# Nanobody replacements against a Bacteroidota GIY-YIG domain-containing protein

Target sequence: MKETIKPISIEIKGKTLESAYSVYIVVVYYGSKKYFYIGQTGDTKAISARSPFYRISAHLSYYAKSSQNQIFEGMADLLGKTYSDRESMENILKESTIQIHSFPVIAFSYKTKEANDLDTHHNHRKIVLKIEKAAIKWLAKHKKEHFILNKNYNKIPQNCVDVLSEDSHFIQITQFLQKLIDSENPLETK

Starting nanobody, numbered sequentially along its chain: QVQLVESGGGSVQAGGSLRLSCAASGSTLSNYDLGWFRQAPGKEREGVAALLPIYGVTYYANSVKGRFTVSLDNAKNTVYLQMNSLKPEDTALYYCAARRSGTEDALSASGVAYWGQGTQVTVSA

All structures and outcomes here are model predictions, and experiments might show something different.

## Where CDR2 and CDR3 meet the target

Problem: Round 1 makes I54D+Y59D+S101R. The binder's Ile54 backbone, Tyr59 and Ser101 hydrogen-bond to target Lys130, His124 and Asp167 respectively, and Tyr59 also lies against Asn123 and His124. Does the binder now attach better?

Solution: No, it is predicted to attach far less well, with no reliable placement. Losing the Tyr59 ring or putting an acid near target Asp167 could be responsible.

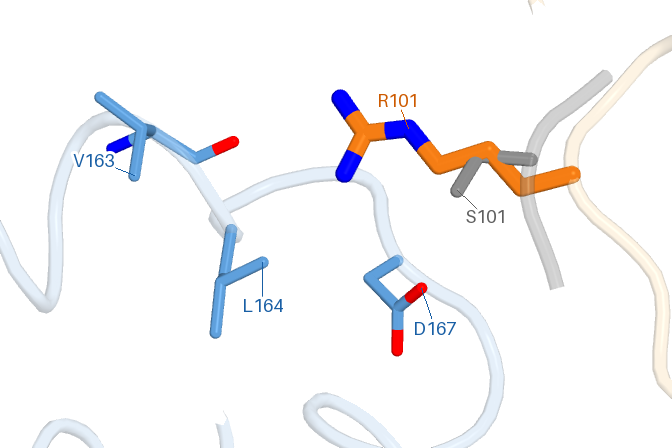
S101R, overlaid on the earlier pose near Val163, Leu164 and Asp167, with the old side chain gray, the new one orange and target residues blue. The close-ups each come from a single predicted structure, whose polar contacts are dashed; only those that persist from model to model count as bonds in the text.

Problem: Round 2 tries Y55L+E104Y. Binder Tyr55 rests on target Ile127, Lys130, Ile131 and Leu164 and hydrogen-bonds to Asp167, while Glu104 grazes target residues 105 to 107. What is the effect on binding?

Solution: Negative, the model predicts, and the pose becomes uncertain. Leucine may cover this largely hydrophobic patch less fully than a ring does.

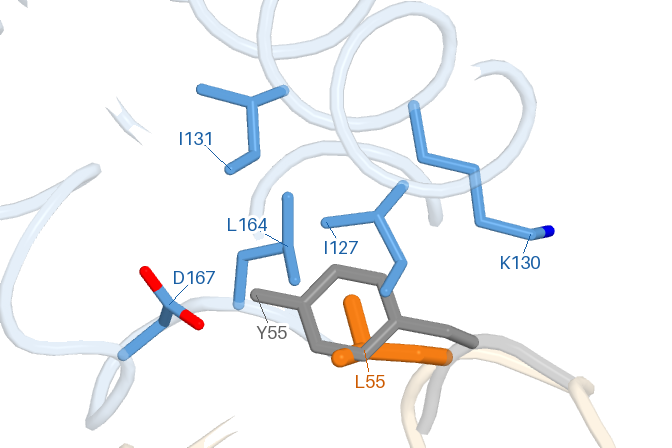
Y55L beside target Ile127, Lys130, Ile131 and Leu164.

Problem: Round 3 changes the same two binder residues, plus Ile54 with its backbone bond to target Lys130. Is I54L+Y55F+E104W an improvement?

Solution: Yes, a predicted improvement, and it becomes the best design so far. Leu54 keeps the backbone bond and reaches target Asp167. Phe55 holds the patch, trading the hydrogen bond to Asp167 for packing, and Trp104 settles on target Val105 and Ile106. Added nonpolar contact probably helps, though no replacement can be credited alone.

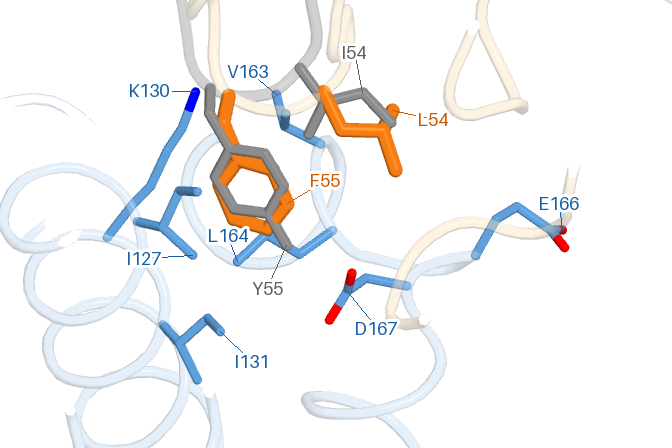
Y55F and I54L with target Ile127, Lys130, Leu164 and Asp167.

Problem: In round 4, binder Arg100 only brushes target Glu166, and Gly102 brushes Asp167 and His169. Does R100S+G102D make the binder attach better?

Solution: No, predicted attachment is much poorer, and no dependable pose emerges. Removing a positive charge and adding a negative one beside two target acids plausibly causes repulsion.

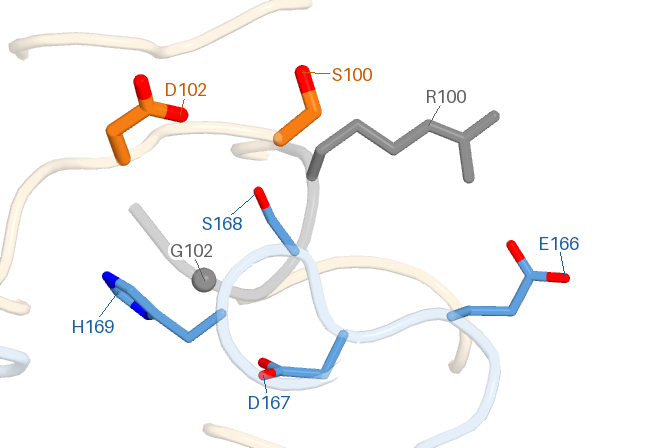
G102D and R100S, overlaid on the earlier pose near target Glu166, Asp167 and His169.

Problem: Round 5 is L54P+G102D. Binder Leu54 touches target Asp167 and bonds through its backbone to Lys130, and Gly102 again sits near Asp167 and His169. How does binding respond?

Solution: The computed effect is strongly negative, with no trustworthy pose. Asp102 is suspect because it recurs, but proline could also distort CDR2.

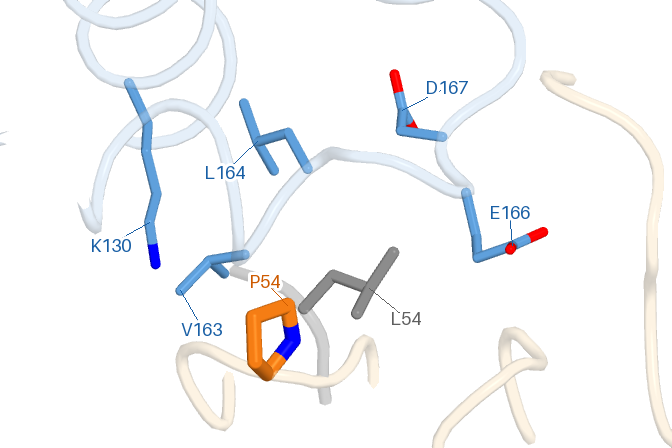
L54P, overlaid on the earlier pose near target Lys130, Leu164 and Asp167.

## CDR2 along the target helix

Problem: Round 6 combines L54F+V57T+T58Q. Binder Leu54 contacts target Lys130 and Asp167, Val57 lies on Asn123, Lys126 and Ile127, and the Thr58 backbone bonds to Asn123. Does this improve on the best design so far?

Solution: No, it is a large predicted step backward, leaving the placement unresolved. Threonine resembles valine in shape, but its hydroxyl may suit target Ile127 poorly, and Phe54 may be too bulky.

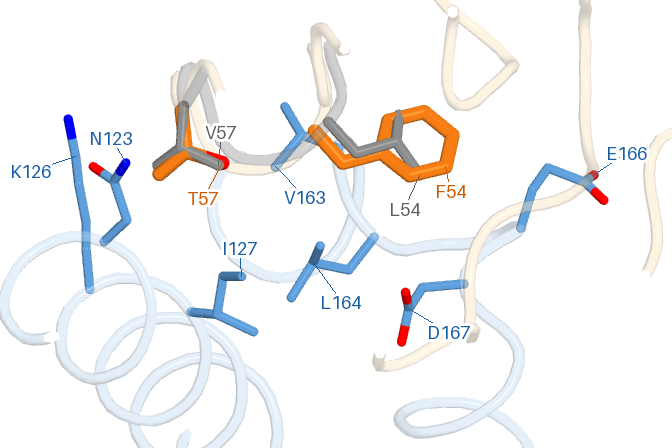
L54F and V57T with target Asn123, Lys126, Ile127 and Asp167.

Problem: Round 7 makes G56L+T58L+G102H. The backbones of binder Gly56 and Thr58 bond to target Lys126 and Asn123, and Gly102 skims Asp167 and His169. Is attachment better?

Solution: No, it is expected to be far weaker, and the model cannot place the binder with confidence. Large side chains at two former glycines may crowd the interface or reshape the loops.

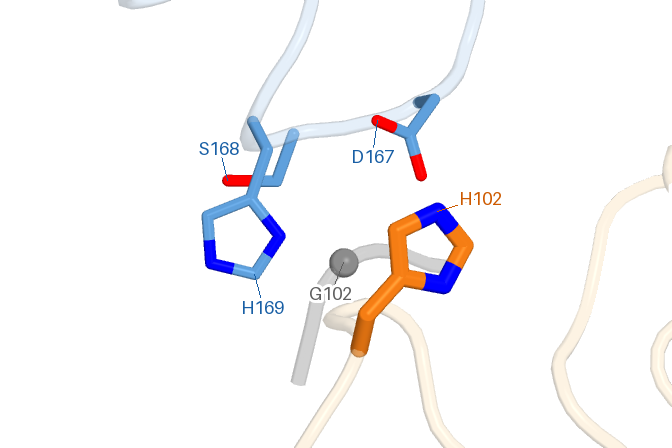
G102H, overlaid on the earlier pose near target Asp167, Ser168 and His169.

Problem: Round 8 tries N31F+L52T+F55E. Binder Asn31 and Leu52 have only glancing contact with target Glu166 and Ile127 respectively, while Phe55 covers the hydrophobic patch. What is the effect?

Solution: Strongly negative in the prediction, with no credible pose. Glu55 is a likely cause, bringing a charge against nonpolar target residues and close to Asp167.

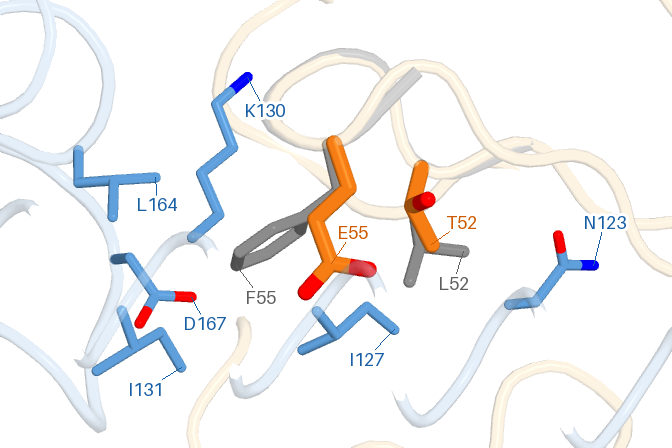
F55E and L52T, overlaid on the earlier pose near target Ile127, Ile131, Leu164 and Asp167.

Problem: Round 9 is L52R+G56P. Binder Leu52 hardly reaches target Ile127, and the Gly56 backbone bonds to Lys126. Is this variant an improvement?

Solution: Yes, it is predicted to bind better and is carried forward. Arg52 lies along target Ile127 and forms a salt bridge with Asp167. Pro56 keeps the backbone bond, and Phe55 gains one to Lys130. Binder Leu54 and Phe55 stop packing on Asp167, as does Tyr59 on target Thr120. Charge pairing and a stiffer loop probably outweigh these losses.

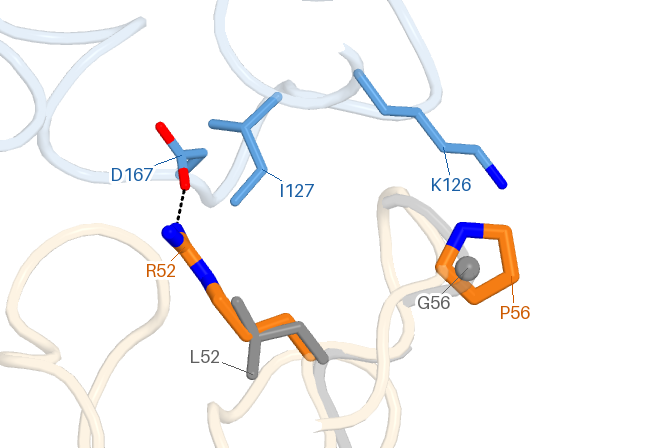
L52R and G56P with target Lys126, Ile127 and Asp167.

## CDR3 and the neighboring CDR2 surface

Problem: Round 10 makes S101G+A109V. Binder Ser101 touches and hydrogen-bonds to target Asp167 and pairs backbones with Ser168, whereas Ala109 has no lasting contact. Does the binder attach better?

Solution: No, it attaches less well in the model. Neither new residue holds a contact, and binder Gly102 loses a backbone bond to Asp167. In this combination, CDR3 seems to lose its anchors without finding others.

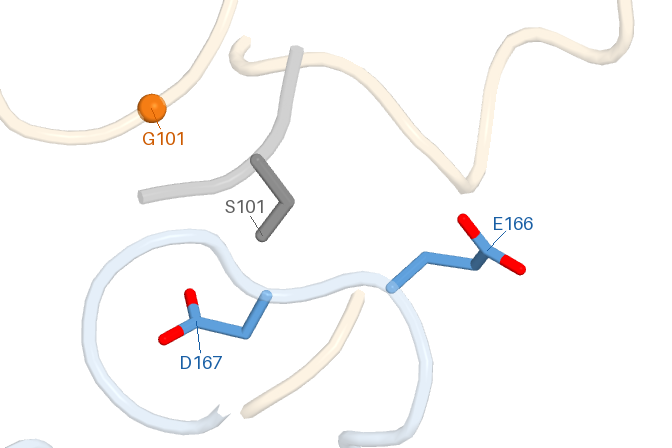
S101G near target Glu166 and Asp167.

Problem: Round 11 tries F55Y+P56A. Binder Phe55 fills the hydrophobic patch, and its backbone and that of Pro56 bond to target Lys130 and Lys126. What happens to binding?

Solution: The predicted effect is strongly negative, and no firm pose remains. The starting design accommodates Tyr55, so the cause may be the loss of proline's rigidity, or a hydroxyl competing with binder Arg52 for Asp167.

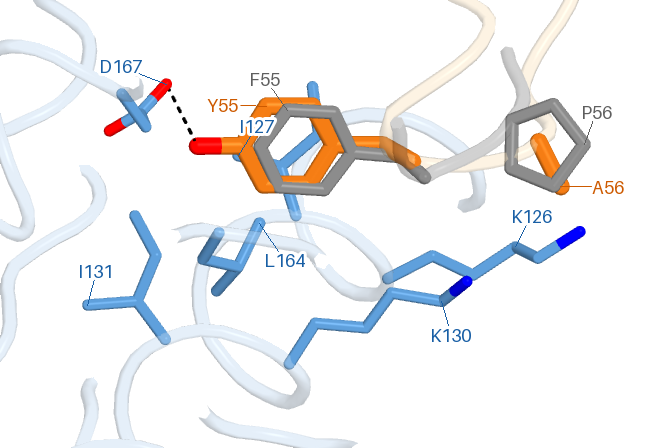
F55Y and P56A with target Lys126, Ile127, Lys130 and Asp167.

Problem: Round 12 is Y59L+R100Q. Binder Tyr59 rests on target Asn123 and His124, hydrogen-bonding to the latter, and Arg100 grazes Glu166. Does it beat the best design so far?

Solution: No, it is a predicted step backward. Leu59 contacts only target Thr120, and Gln100 merely brushes Glu166 and Ser168. Losing tyrosine's ring and hydrogen bond is the likeliest explanation.

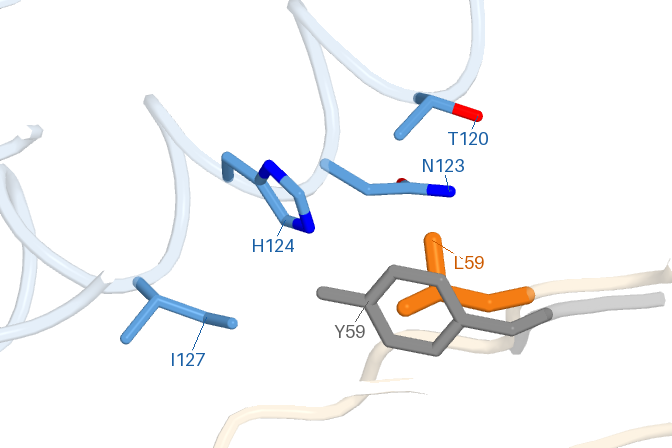
Y59L with target Thr120, Asn123 and His124.

Problem: Round 13 makes V57M+T58H. Binder Val57 sits against target Asn123, Lys126 and Ile127, and the Thr58 backbone bonds to Asn123. Is attachment better?

Solution: No, modelled attachment is far worse, without a convincing pose. Both new side chains are longer and lack a branch next to the backbone, which may upset a close fit.

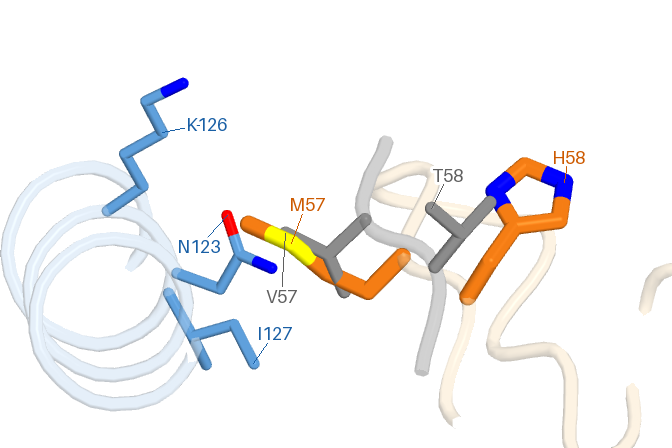
V57M and T58H with target Asn123, Lys126 and Ile127.

Problem: Round 14 tries R100V+S101G. Binder Arg100 scarcely meets target Glu166, while Ser101 bonds to Asp167 and Ser168. What is the effect on binding?

Solution: Positive, by prediction, making this the best design so far. Val100 packs on target Ser168, and the Gly101 backbone bonds to Ser168 and Gln172. Binder Arg52 gains a bond to His169, and Leu54 and Phe55 return to Asp167, though the backbone bonds from Leu54 to Lys130 and Gly102 to Asp167 disappear. S101G also appears in round 10, so its value seems to depend on its partner, with Val100 perhaps helping CDR3 settle differently.

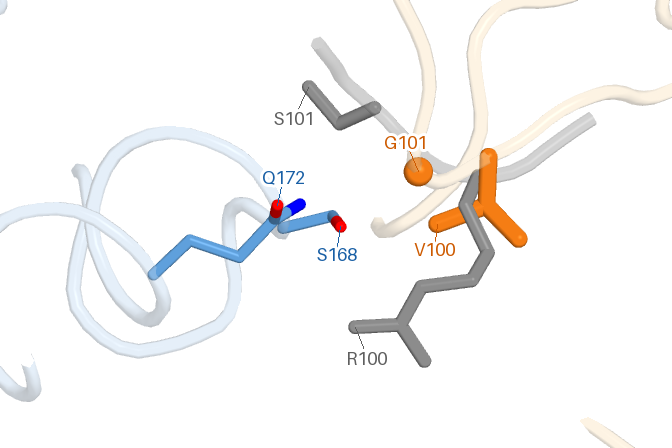
S101G and R100V with target Ser168 and Gln172, the old binder overlaid on the new pose.

Problem: Round 15 is V57Y+G102Y. Binder Val57 still lies on target Asn123, Lys126 and Ile127, and the Gly102 backbone now bonds to His169. Is the variant an improvement?

Solution: No, it is a large computed step backward, with the placement in doubt. One or both sites probably lack room for a ring.

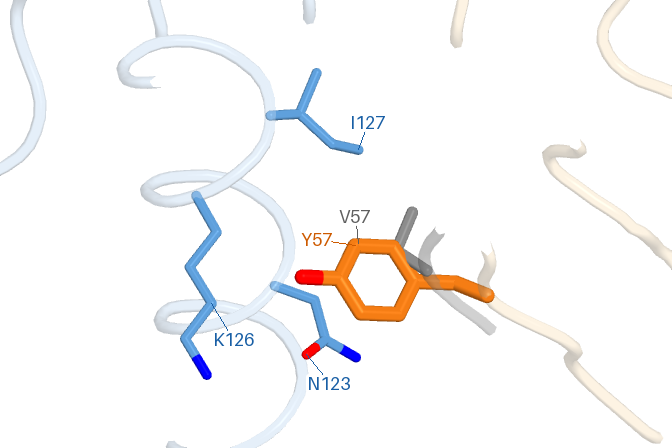
V57Y with target Asn123, Lys126 and Ile127.

Problem: Round 16 makes F55W+Y59T+D105Y. Binder Phe55 occupies the hydrophobic patch, Tyr59 spans target Thr120, Asn123 and His124, and Asp105 touches target Ala107. Does the binder attach better?

Solution: No, predicted attachment drops sharply, and no reliable pose is found. Tryptophan may overfill the patch, and threonine is probably too short to replace Tyr59.

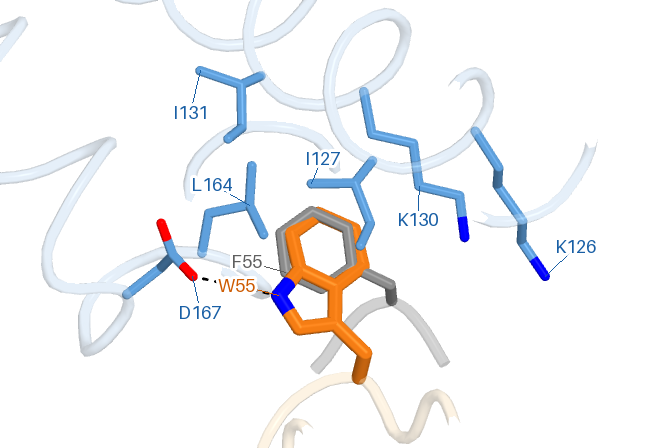
F55W with target Ile127, Lys130, Ile131 and Leu164.

## The whole interface

The best design overall comes from round 14 and carries L52R+I54L+Y55F+G56P+R100V+S101G+E104W. It is predicted to bind far better than the start, with moderate confidence in the modelled interface.

Final sequence: QVQLVESGGGSVQAGGSLRLSCAASGSTLSNYDLGWFRQAPGKEREGVAALRPLFPVTYYANSVKGRFTVSLDNAKNTVYLQMNSLKPEDTALYYCAARVGGTWDALSASGVAYWGQGTQVTVSA

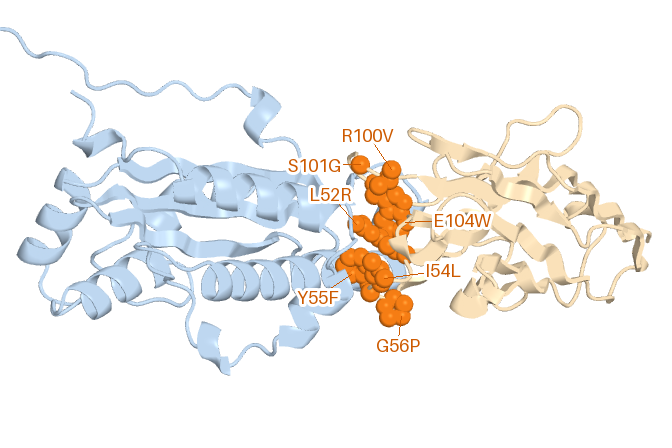
The final complex, with the target pale blue, the binder pale orange and side chains that differ from the start as orange spheres.

The predictions favor a CDR2 fitted closely to the target: Phe55 on the patch of Ile127, Lys130, Ile131 and Leu164, Leu54 beside it, rigid Pro56, compact Val57, Thr58 bonding through its backbone, and Tyr59 at His124. Positive side chains meet target acids, with binder Arg52 on Asp167 and framework Lys65 on Asp117.

In CDR3, they favor Val100 followed by two glycines, whose backbones bond to target Ser168, His169 and Gln172. Binder Thr103 and Trp104 lie along target residues 104 to 107, where the large nonpolar tryptophan covers Ile106 and also reaches Ile127.

The predictions argue against adding acids near target Glu166 and Asp167, enlarging binder positions 57 and 102, removing the Tyr59 ring, or changing the ring size at 55. Every replacement is tested in company, so these preferences are inferences from combinations.